User: The target is a DUF4833 domain-containing protein from Sphingobacterium, possibly just one domain of it: MNKFILTLLIFVTTYYAQAQEGYPSPTDKENLLFYIQHNRGKNTFIYDLNKNGQNKLDEDDPVRVYRQLFDKSGELKPLTGIQKNFAYGIETRAIDDRTYELTIVSLPSQKFYLYLPPKGKPYVVTTVNGLKFKVNRIFIRQRDGTSGLTTKVDYILFYGTSKNKEVVEKLLID

The starting binder is a nanobody: QVQLVESGGGLVQAGGSLRLSCAASGSIFSDYNSGWYRQAPGKQRELVAAISRRGVIYYADSVKGRFTLSRDNAKNTVYLQMNSLKPEDTAVYYCNVKRAPTYWGQGTQVTVSS

This is the structural model for those sequences.
Amino acid sequence: MNKFILTLLIFVTTYYAQAQEGYPSPTDKENLLFYIQHNRGKNTFIYDLNKNGQNKLDEDDPVRVYRQLFDKSGELKPLTGIQKNFAYGIETRAIDDRTYELTIVSLPSQKFYLYLPPKGKPYVVTTVNGLKFKVNRIFIRQRDGTSGLTTKVDYILFYGTSKNKEVVEKLLID
Amino acid sequence: QVQLVESGGGLVQAGGSLRLSCAASGSIFSDYNSGWYRQAPGKQRELVAAISRRGVIYYADSVKGRFTLSRDNAKNTVYLQMNSLKPEDTAVYYCNVKRAPTYWGQGTQVTVSS
Repeated sequence: MNKFILTLLIFVTTYYAQAQEGYPSPTDKENLLFYIQHNRGKNTFIYDLNKNGQNKLDEDDPVRVYRQLFDKSGELKPLTGIQKNFAYGIETRAIDDRTYELTIVSLPSQKFYLYLPPKGKPYVVTTVNGLKFKVNRIFIRQRDGTSGLTTKVDYILFYGTSKNKEVVEKLLID
Repeated sequence: QVQLVESGGGLVQAGGSLRLSCAASGSIFSDYNSGWYRQAPGKQRELVAAISRRGVIYYADSVKGRFTLSRDNAKNTVYLQMNSLKPEDTAVYYCNVKRAPTYWGQGTQVTVSS
């Protein structure tokens, strides 16, 4: 490949990567289901399987939610009371022994389903714009100049996979 | 279609009380996070009090101990009891329901004279 073509491809891919990857991905999370980030945030909100030290799921509270602050060397912190009760907290309902319905408290109309297959990794499915897919990342575009409980959301991006292809679905918030 | 109708605003002397009401149709308050916000001229809209779906209540520090949020699920109405009012409480007060998107009422003016 000549150097001219390689240089051009590097510039193009770097530009698109920066538009999506200005936010660090969480790593080293054995039980990660998905995470939430936003454009004004120092927090990445982590949704893990809640397993004890014997690798056994807490069936009453199967999803653990906490935050990681990549701007503070990746420090892990619990949700604040406001974050838990009004924004990023999760409610769960057992459907059967391998399936839970999940509801993020700030998105009660958006349902998520945790599947625990007998073999393979657990995953979470949601439907956005009529597309059902495995979600791994949610990005919230918060309007500039708003914060806390006065935050206005312009749109939400749902990242995941459908039939082993990457998908991004946009939910407009009017 | 979600509609929120605020009432109970008005003019009151400092130290007085007002009770704001917000009645909802097309949405049920107990299914969503909701609250009371206010906006004074030239300022950003700010939180006054919020209530979660499960009834957990949060107050802004500036109103804590003076204002009380309550919810009547049978009437699908939220209230803001405002006691010991100060001139700094003068603003347009809005209720909301956070359904994604957030729905707002039209606002009700509260004016506290010294």

Where is the site?

Advisor: It includes target N85 and F86 in a helix, E91, T103 and I156 in strands, and loop residues such as V105 through S109, L149, T150 and I173. Numbering runs sequentially along each chain, without an antibody scheme. Every structure and outcome here is computed, and none is a measurement. The starting nanobody has no reliably predicted placement on the target.

User: Each step edits the baseline, the best binder so far. Is Y to F at position 32, in CDR1, tolerated without loss of predicted affinity?

Advisor: Binder Y32 has no dependable contacts to begin with. No, predicted affinity is lost. Removing the hydroxyl leaves the placement uncertain, and the start remains the baseline.

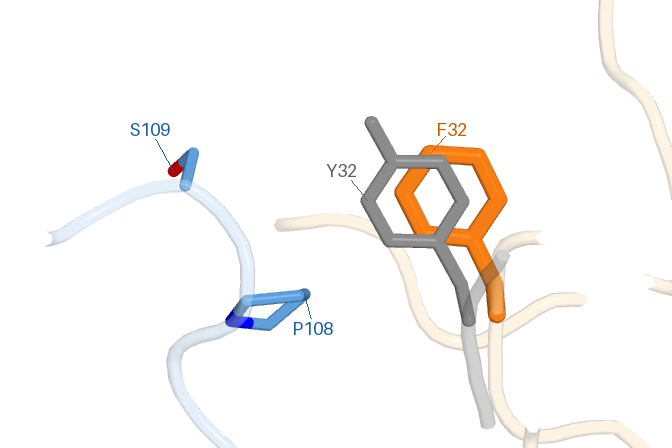
Y to F at position 32 is shown with target P108 and S109, with the old side chain gray, the new one orange and target residues blue. These views use one predicted model apiece and draw its polar contacts as dashes; the discussion ignores those that don't recur across predictions.

User: Weaker or stronger: the binder with R to S at position 53, in CDR2?

Advisor: The partners of binder R53 are unknown at this point. The prediction is weaker, so the edit is dropped. A long, positive side chain becomes a small polar one, but no trustworthy contacts explain the loss.

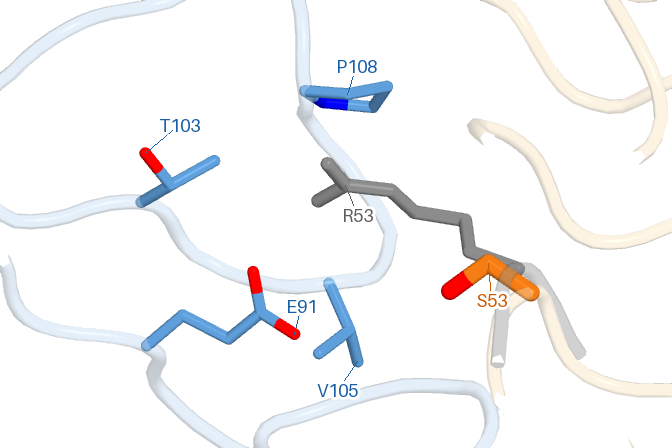
R to S at position 53 is shown with target E91, T103, V105 and P108.

User: Assess whether R to E at position 53 is likely to gain or lose affinity.

Advisor: Starting from the same unplaced R53, the binder is likely to lose affinity. Reversing the charge settles it no better than removing the charge. Both results hint that arginine is useful here, and it stays.

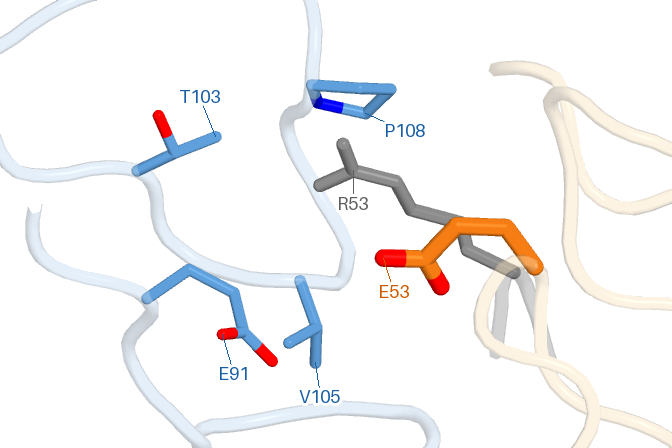
R to E at position 53 appears with target E91, T103, V105 and P108.

User: Tell me whether Y to N at position 32 with R to D at position 53 loses or gains affinity.

Advisor: Neither old residue has an established partner. The pair loses predicted affinity and is discarded. The placement is still unresolved, and the two effects cannot be separated.

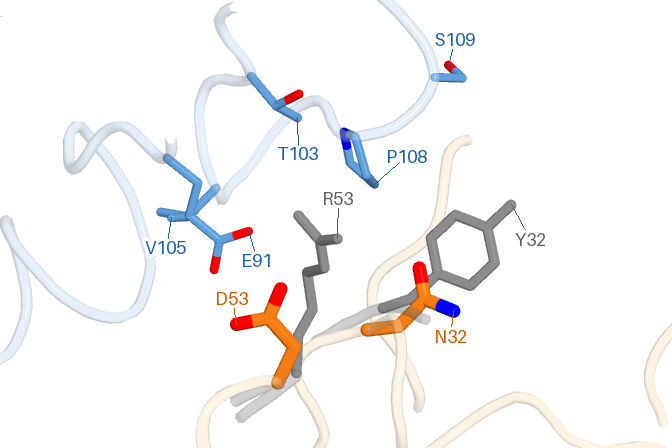
Y to N at position 32 and R to D at position 53 appear with target E91, T103, V105, P108 and S109.

User: Are A to M at position 50 and I to F at position 51 tolerated together?

Advisor: No contacts can yet be assigned to these CDR2 residues. No, modelled affinity falls, and the baseline stands. The added hydrophobic bulk yields no clear binding mode from which to read a cause.

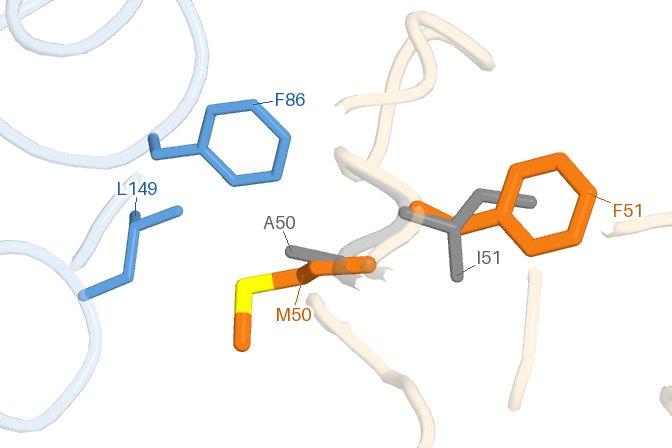
A to M at position 50 and I to F at position 51 are shown with target F86 and L149.

User: Weaker or stronger: Y to R at position 32 with S to F at position 52?

Advisor: Binder Y32 and S52, in CDR1 and CDR2, have no firm contacts. Binding is predicted to be weaker, so neither edit is kept. The docking is too doubtful to say why.

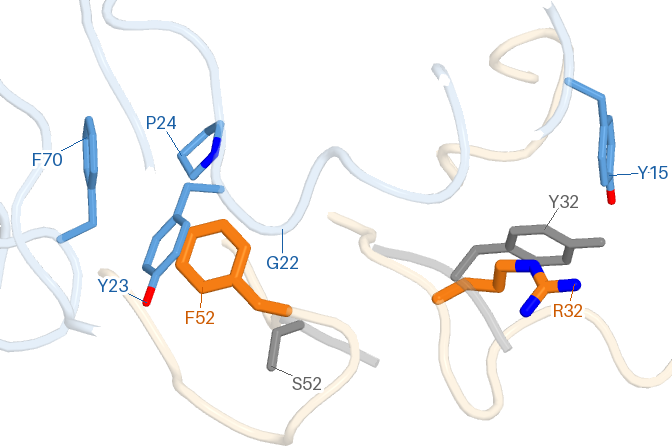
Y to R at position 32 and S to F at position 52 appear with target Y15, G22, Y23, P24 and F70, with the old binder overlaid on the new pose.

User: Assess Y to V at position 32 with P to L at position 101, in CDR3.

Advisor: What binder Y32 and P101 touch is undetermined. This variant is likely to lose affinity, leaving the start as the baseline. It also lacks a settled position, so contacts offer no explanation.

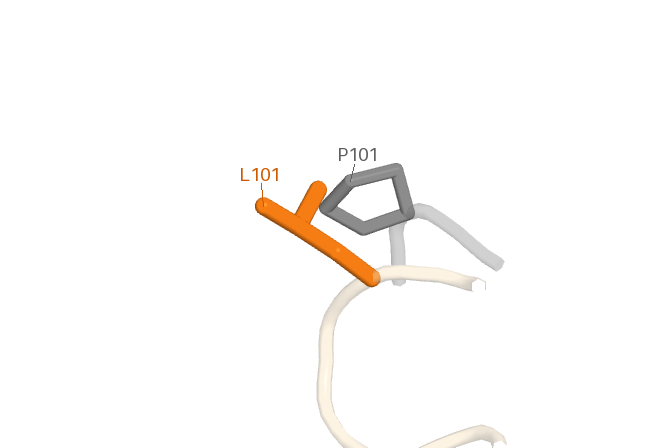
P to L at position 101 is shown with the old binder overlaid on the new pose and no target residue near enough to draw.

User: Does A to R at position 100, in CDR3, lose or gain affinity relative to the baseline?

Advisor: Binder A100 has no established partner. The variant gains predicted affinity and becomes the baseline. It now has a credible placement, with R100 lying against target L171 and I173. Arginine's long hydrocarbon stem may help this version of the loop reach those hydrophobic residues, so the benefit need not come from charge.

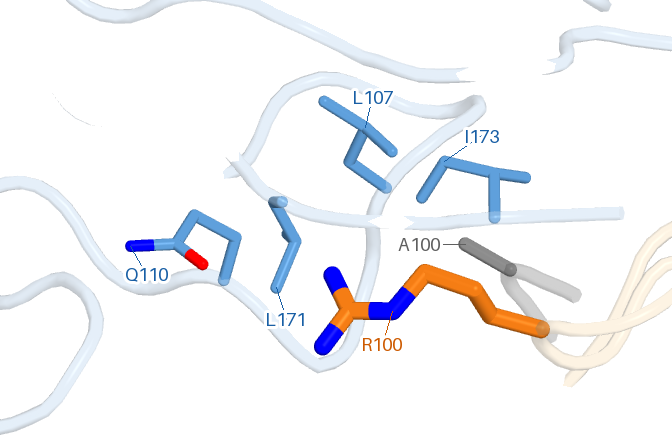
A to R at position 100 appears with target L107, Q110, L171 and I173.

User: Are N to Q at position 33 and R to Y at position 54 tolerated?

Advisor: Binder N33, in CDR1, rests on target F86 and hydrogen-bonds to its backbone. Binder R54, in CDR2, forms a salt bridge with target E91. No, predicted affinity drops sharply, and both edits are rejected. The placement becomes uncertain again. Losing the charge pair is a plausible cause, though the longer glutamine could also fit poorly.

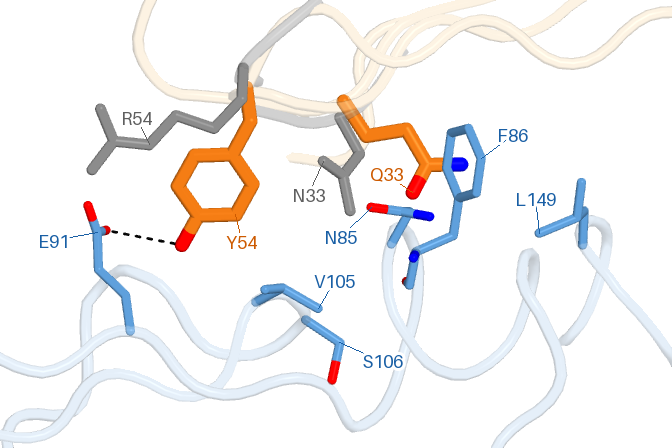
N to Q at position 33 and R to Y at position 54 are shown with target N85, F86, E91, V105, S106 and L149.

User: Weaker or stronger: R to H at position 53 with R to L at position 54?

Advisor: Both binder arginines form salt bridges with target E91. The prediction is much weaker, with no dependable docking, so both arginines stay. Histidine is mostly neutral and leucine is nonpolar, which probably leaves that carboxylate without a charged partner.

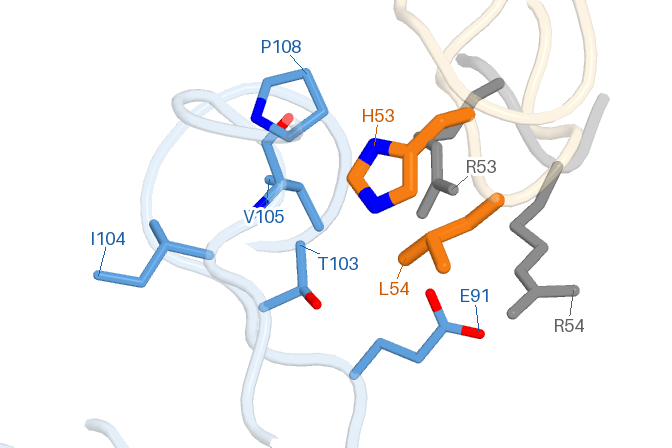
R to H at position 53 and R to L at position 54 appear with target E91, T103, I104, V105 and P108.

User: Assess R to L at position 100 with P to W at position 101.

Advisor: Binder R100 lies against target L171 and I173, while binder P101 only grazes target I173 and D174. A large affinity loss is expected, and the baseline holds. No reliable contacts remain. Trading a rigid proline for a bulky tryptophan may reshape CDR3, but either edit could be responsible.

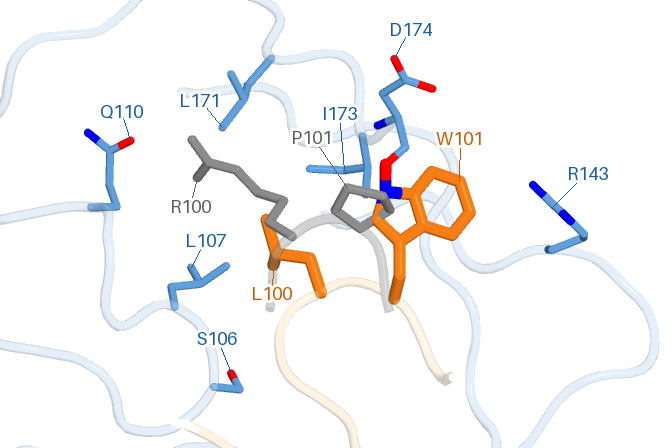
R to L at position 100 and P to W at position 101 are shown with target residues including L107, L171, I173 and D174.

User: Tell me whether I to K at position 51 loses or gains affinity.

Advisor: Binder I51 makes only glancing contact with target F86. The variant loses a great deal of predicted affinity, along with its defined placement, and is set aside. So light a contact hardly explains that. This position usually faces into a nanobody's core, where a charge might disturb the support for CDR2.

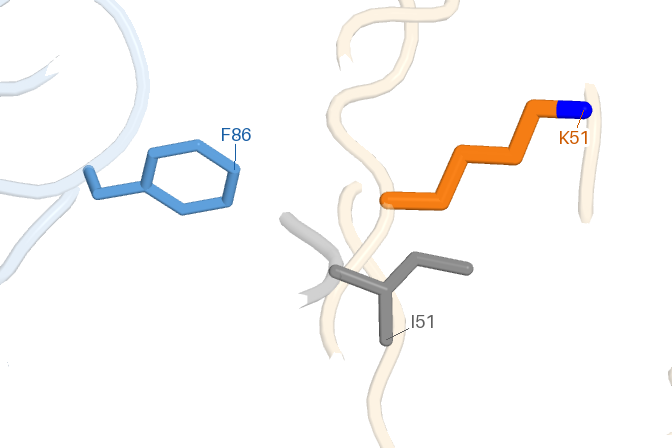
I to K at position 51 appears with target F86.

User: Is Y to F at position 32 with R to P at position 54 tolerated?

Advisor: Binder Y32 sits against target P108, and binder R54 pairs with target E91. No, computed affinity falls steeply, so the baseline is unchanged. The binder can no longer be placed with confidence. Proline removes a charge and restricts the backbone, which may both matter, but the phenylalanine edit is also unfavorable alone in the starting design.

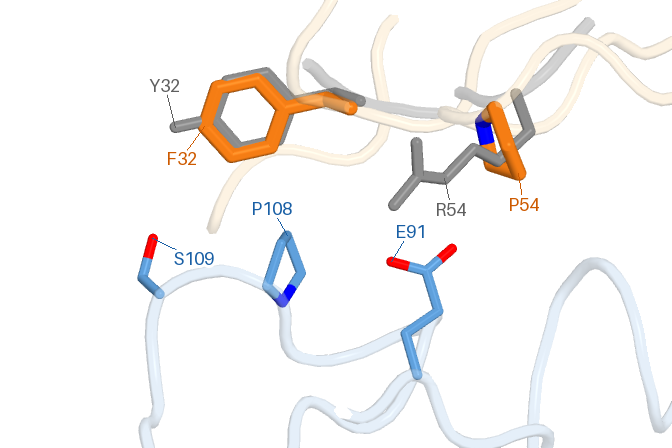
Y to F at position 32 and R to P at position 54 are shown with target E91, P108 and S109.

User: Weaker or stronger: Y to I at position 32 with I to L at position 51?

Advisor: Binder Y32 meets target P108, and binder I51 brushes target F86. Modelled binding is far weaker and its geometry unclear, so neither edit carries forward. Aromatic rings stack well on proline, and isoleucine may be a poor substitute. The altered branching at position 51 could contribute too.

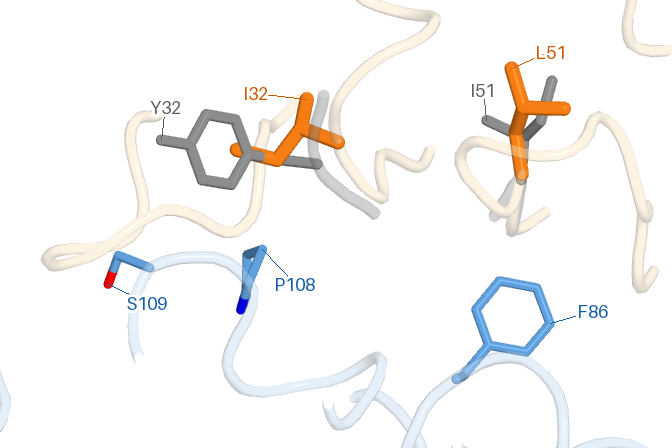
Y to I at position 32 and I to L at position 51 appear with target F86, P108 and S109.

User: Assess N to I at position 33 with Y to I at position 58, in CDR2.

Advisor: Binder N33 contacts target F86 and hydrogen-bonds to its backbone, while binder Y58 leans on target I82 and F86. The pair is likely to gain affinity, and both edits enter the baseline. Binder I33 gives up the hydrogen bond but touches target F86 and V105, and binder I58 keeps the tyrosine's partners. Binder R53 also gains contact with target V105. Better hydrophobic packing probably outweighs the lost bond, though neither edit can be credited alone.

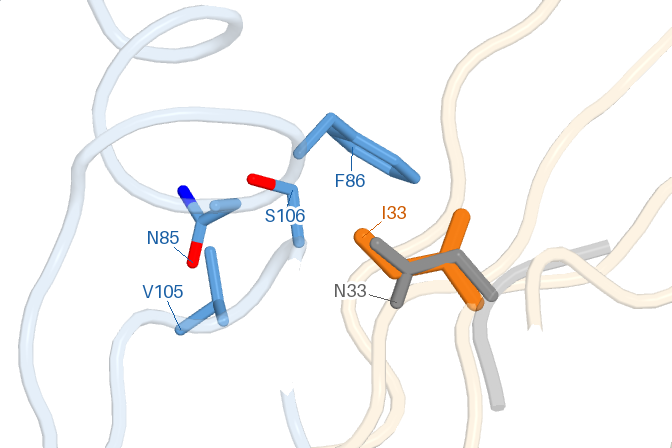
N to I at position 33 is shown with target N85, F86, V105 and S106.

User: Does R to D at position 99 with R to A at position 100 lose or gain affinity?

Advisor: In CDR3, R99 has no persistent partner, and R100 now touches target I173. The variant gains greatly in predicted affinity and becomes the baseline. Binder D99 nestles against target P108 and S109, hydrogen-bonding to both the backbone and side chain of that serine. Binder A100 still reaches target I173, so arginine is unnecessary for that contact here. Binder I33 and K98 pick up target S106, while K98 loses a hydrogen bond to the backbone of target L149. The short carboxylate plausibly anchors CDR3, although the smaller neighbor may help it settle.

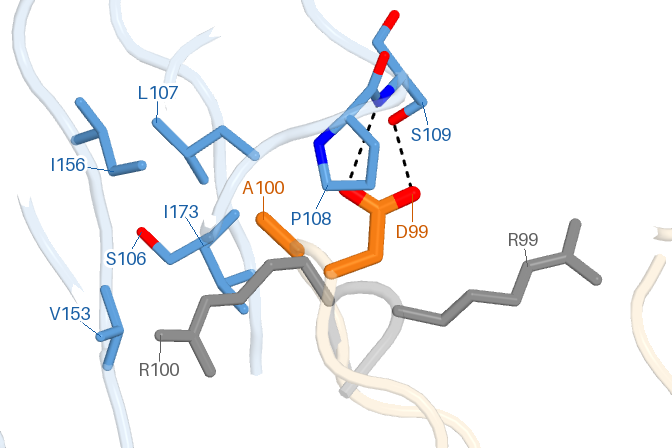
R to D at position 99 and R to A at position 100 appear with target residues including S106, P108, S109 and I173.

User: Are I to Y at position 58 and A to S at position 100 tolerated?

Advisor: Binder I58 now rests on target F86, and binder A100 on target I173. No, predicted affinity is lost, and the edits are dropped. Binder Y58 touches target I82 and F86, and binder S100 retains target I173, but the salt bridge from binder R53 to target E91 disappears. The larger ring may shift CDR2, or polar serine may suit its hydrophobic partner less well.

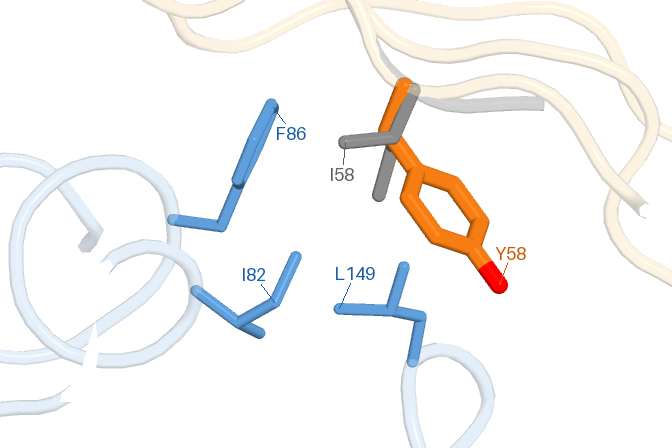
I to Y at position 58 is shown with target I82, F86 and L149.

User: Which design is best overall?

Advisor: The baseline from step 16 has a confidently modelled interface and is predicted to bind far better than the start: QVQLVESGGGLVQAGGSLRLSCAASGSIFSDYISGWYRQAPGKQRELVAAISRRGVIIYADSVKGRFTLSRDNAKNTVYLQMNSLKPEDTAVYYCNVKDAPTYWGQGTQVTVSS

It carries N to I at position 33, Y to I at position 58 and R to D at position 99. Position 100 is back to its original alanine.

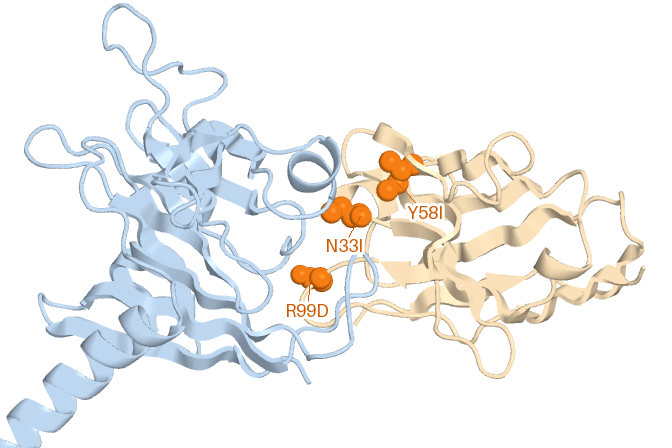
The whole final complex is shown with the target pale blue, the binder pale orange and side chains that differ from the start as orange spheres.

User: What does this target want from a binder?

Advisor: The predictions favor hydrophobic cover for target F86, supplied by binder I33, A50 and I58, with binder S52 and V56 beside target N85. They favor arginines at binder positions 53 and 54, facing target E91. Along the target loop from S106 to S109, they favor binder Y32 against the proline, K98 against target S106 and a short hydrogen-bond acceptor, D99, at target S109. Alongside D99, alanine at position 100 suffices for target I173, while framework Y37 and L47 cover target L149.

The predictions argue against removing the CDR2 positive charges, putting a charge at position 51, or replacing binder Y32 or P101. Many of those edits come in pairs, so the evidence supports the combinations more firmly than any single side chain.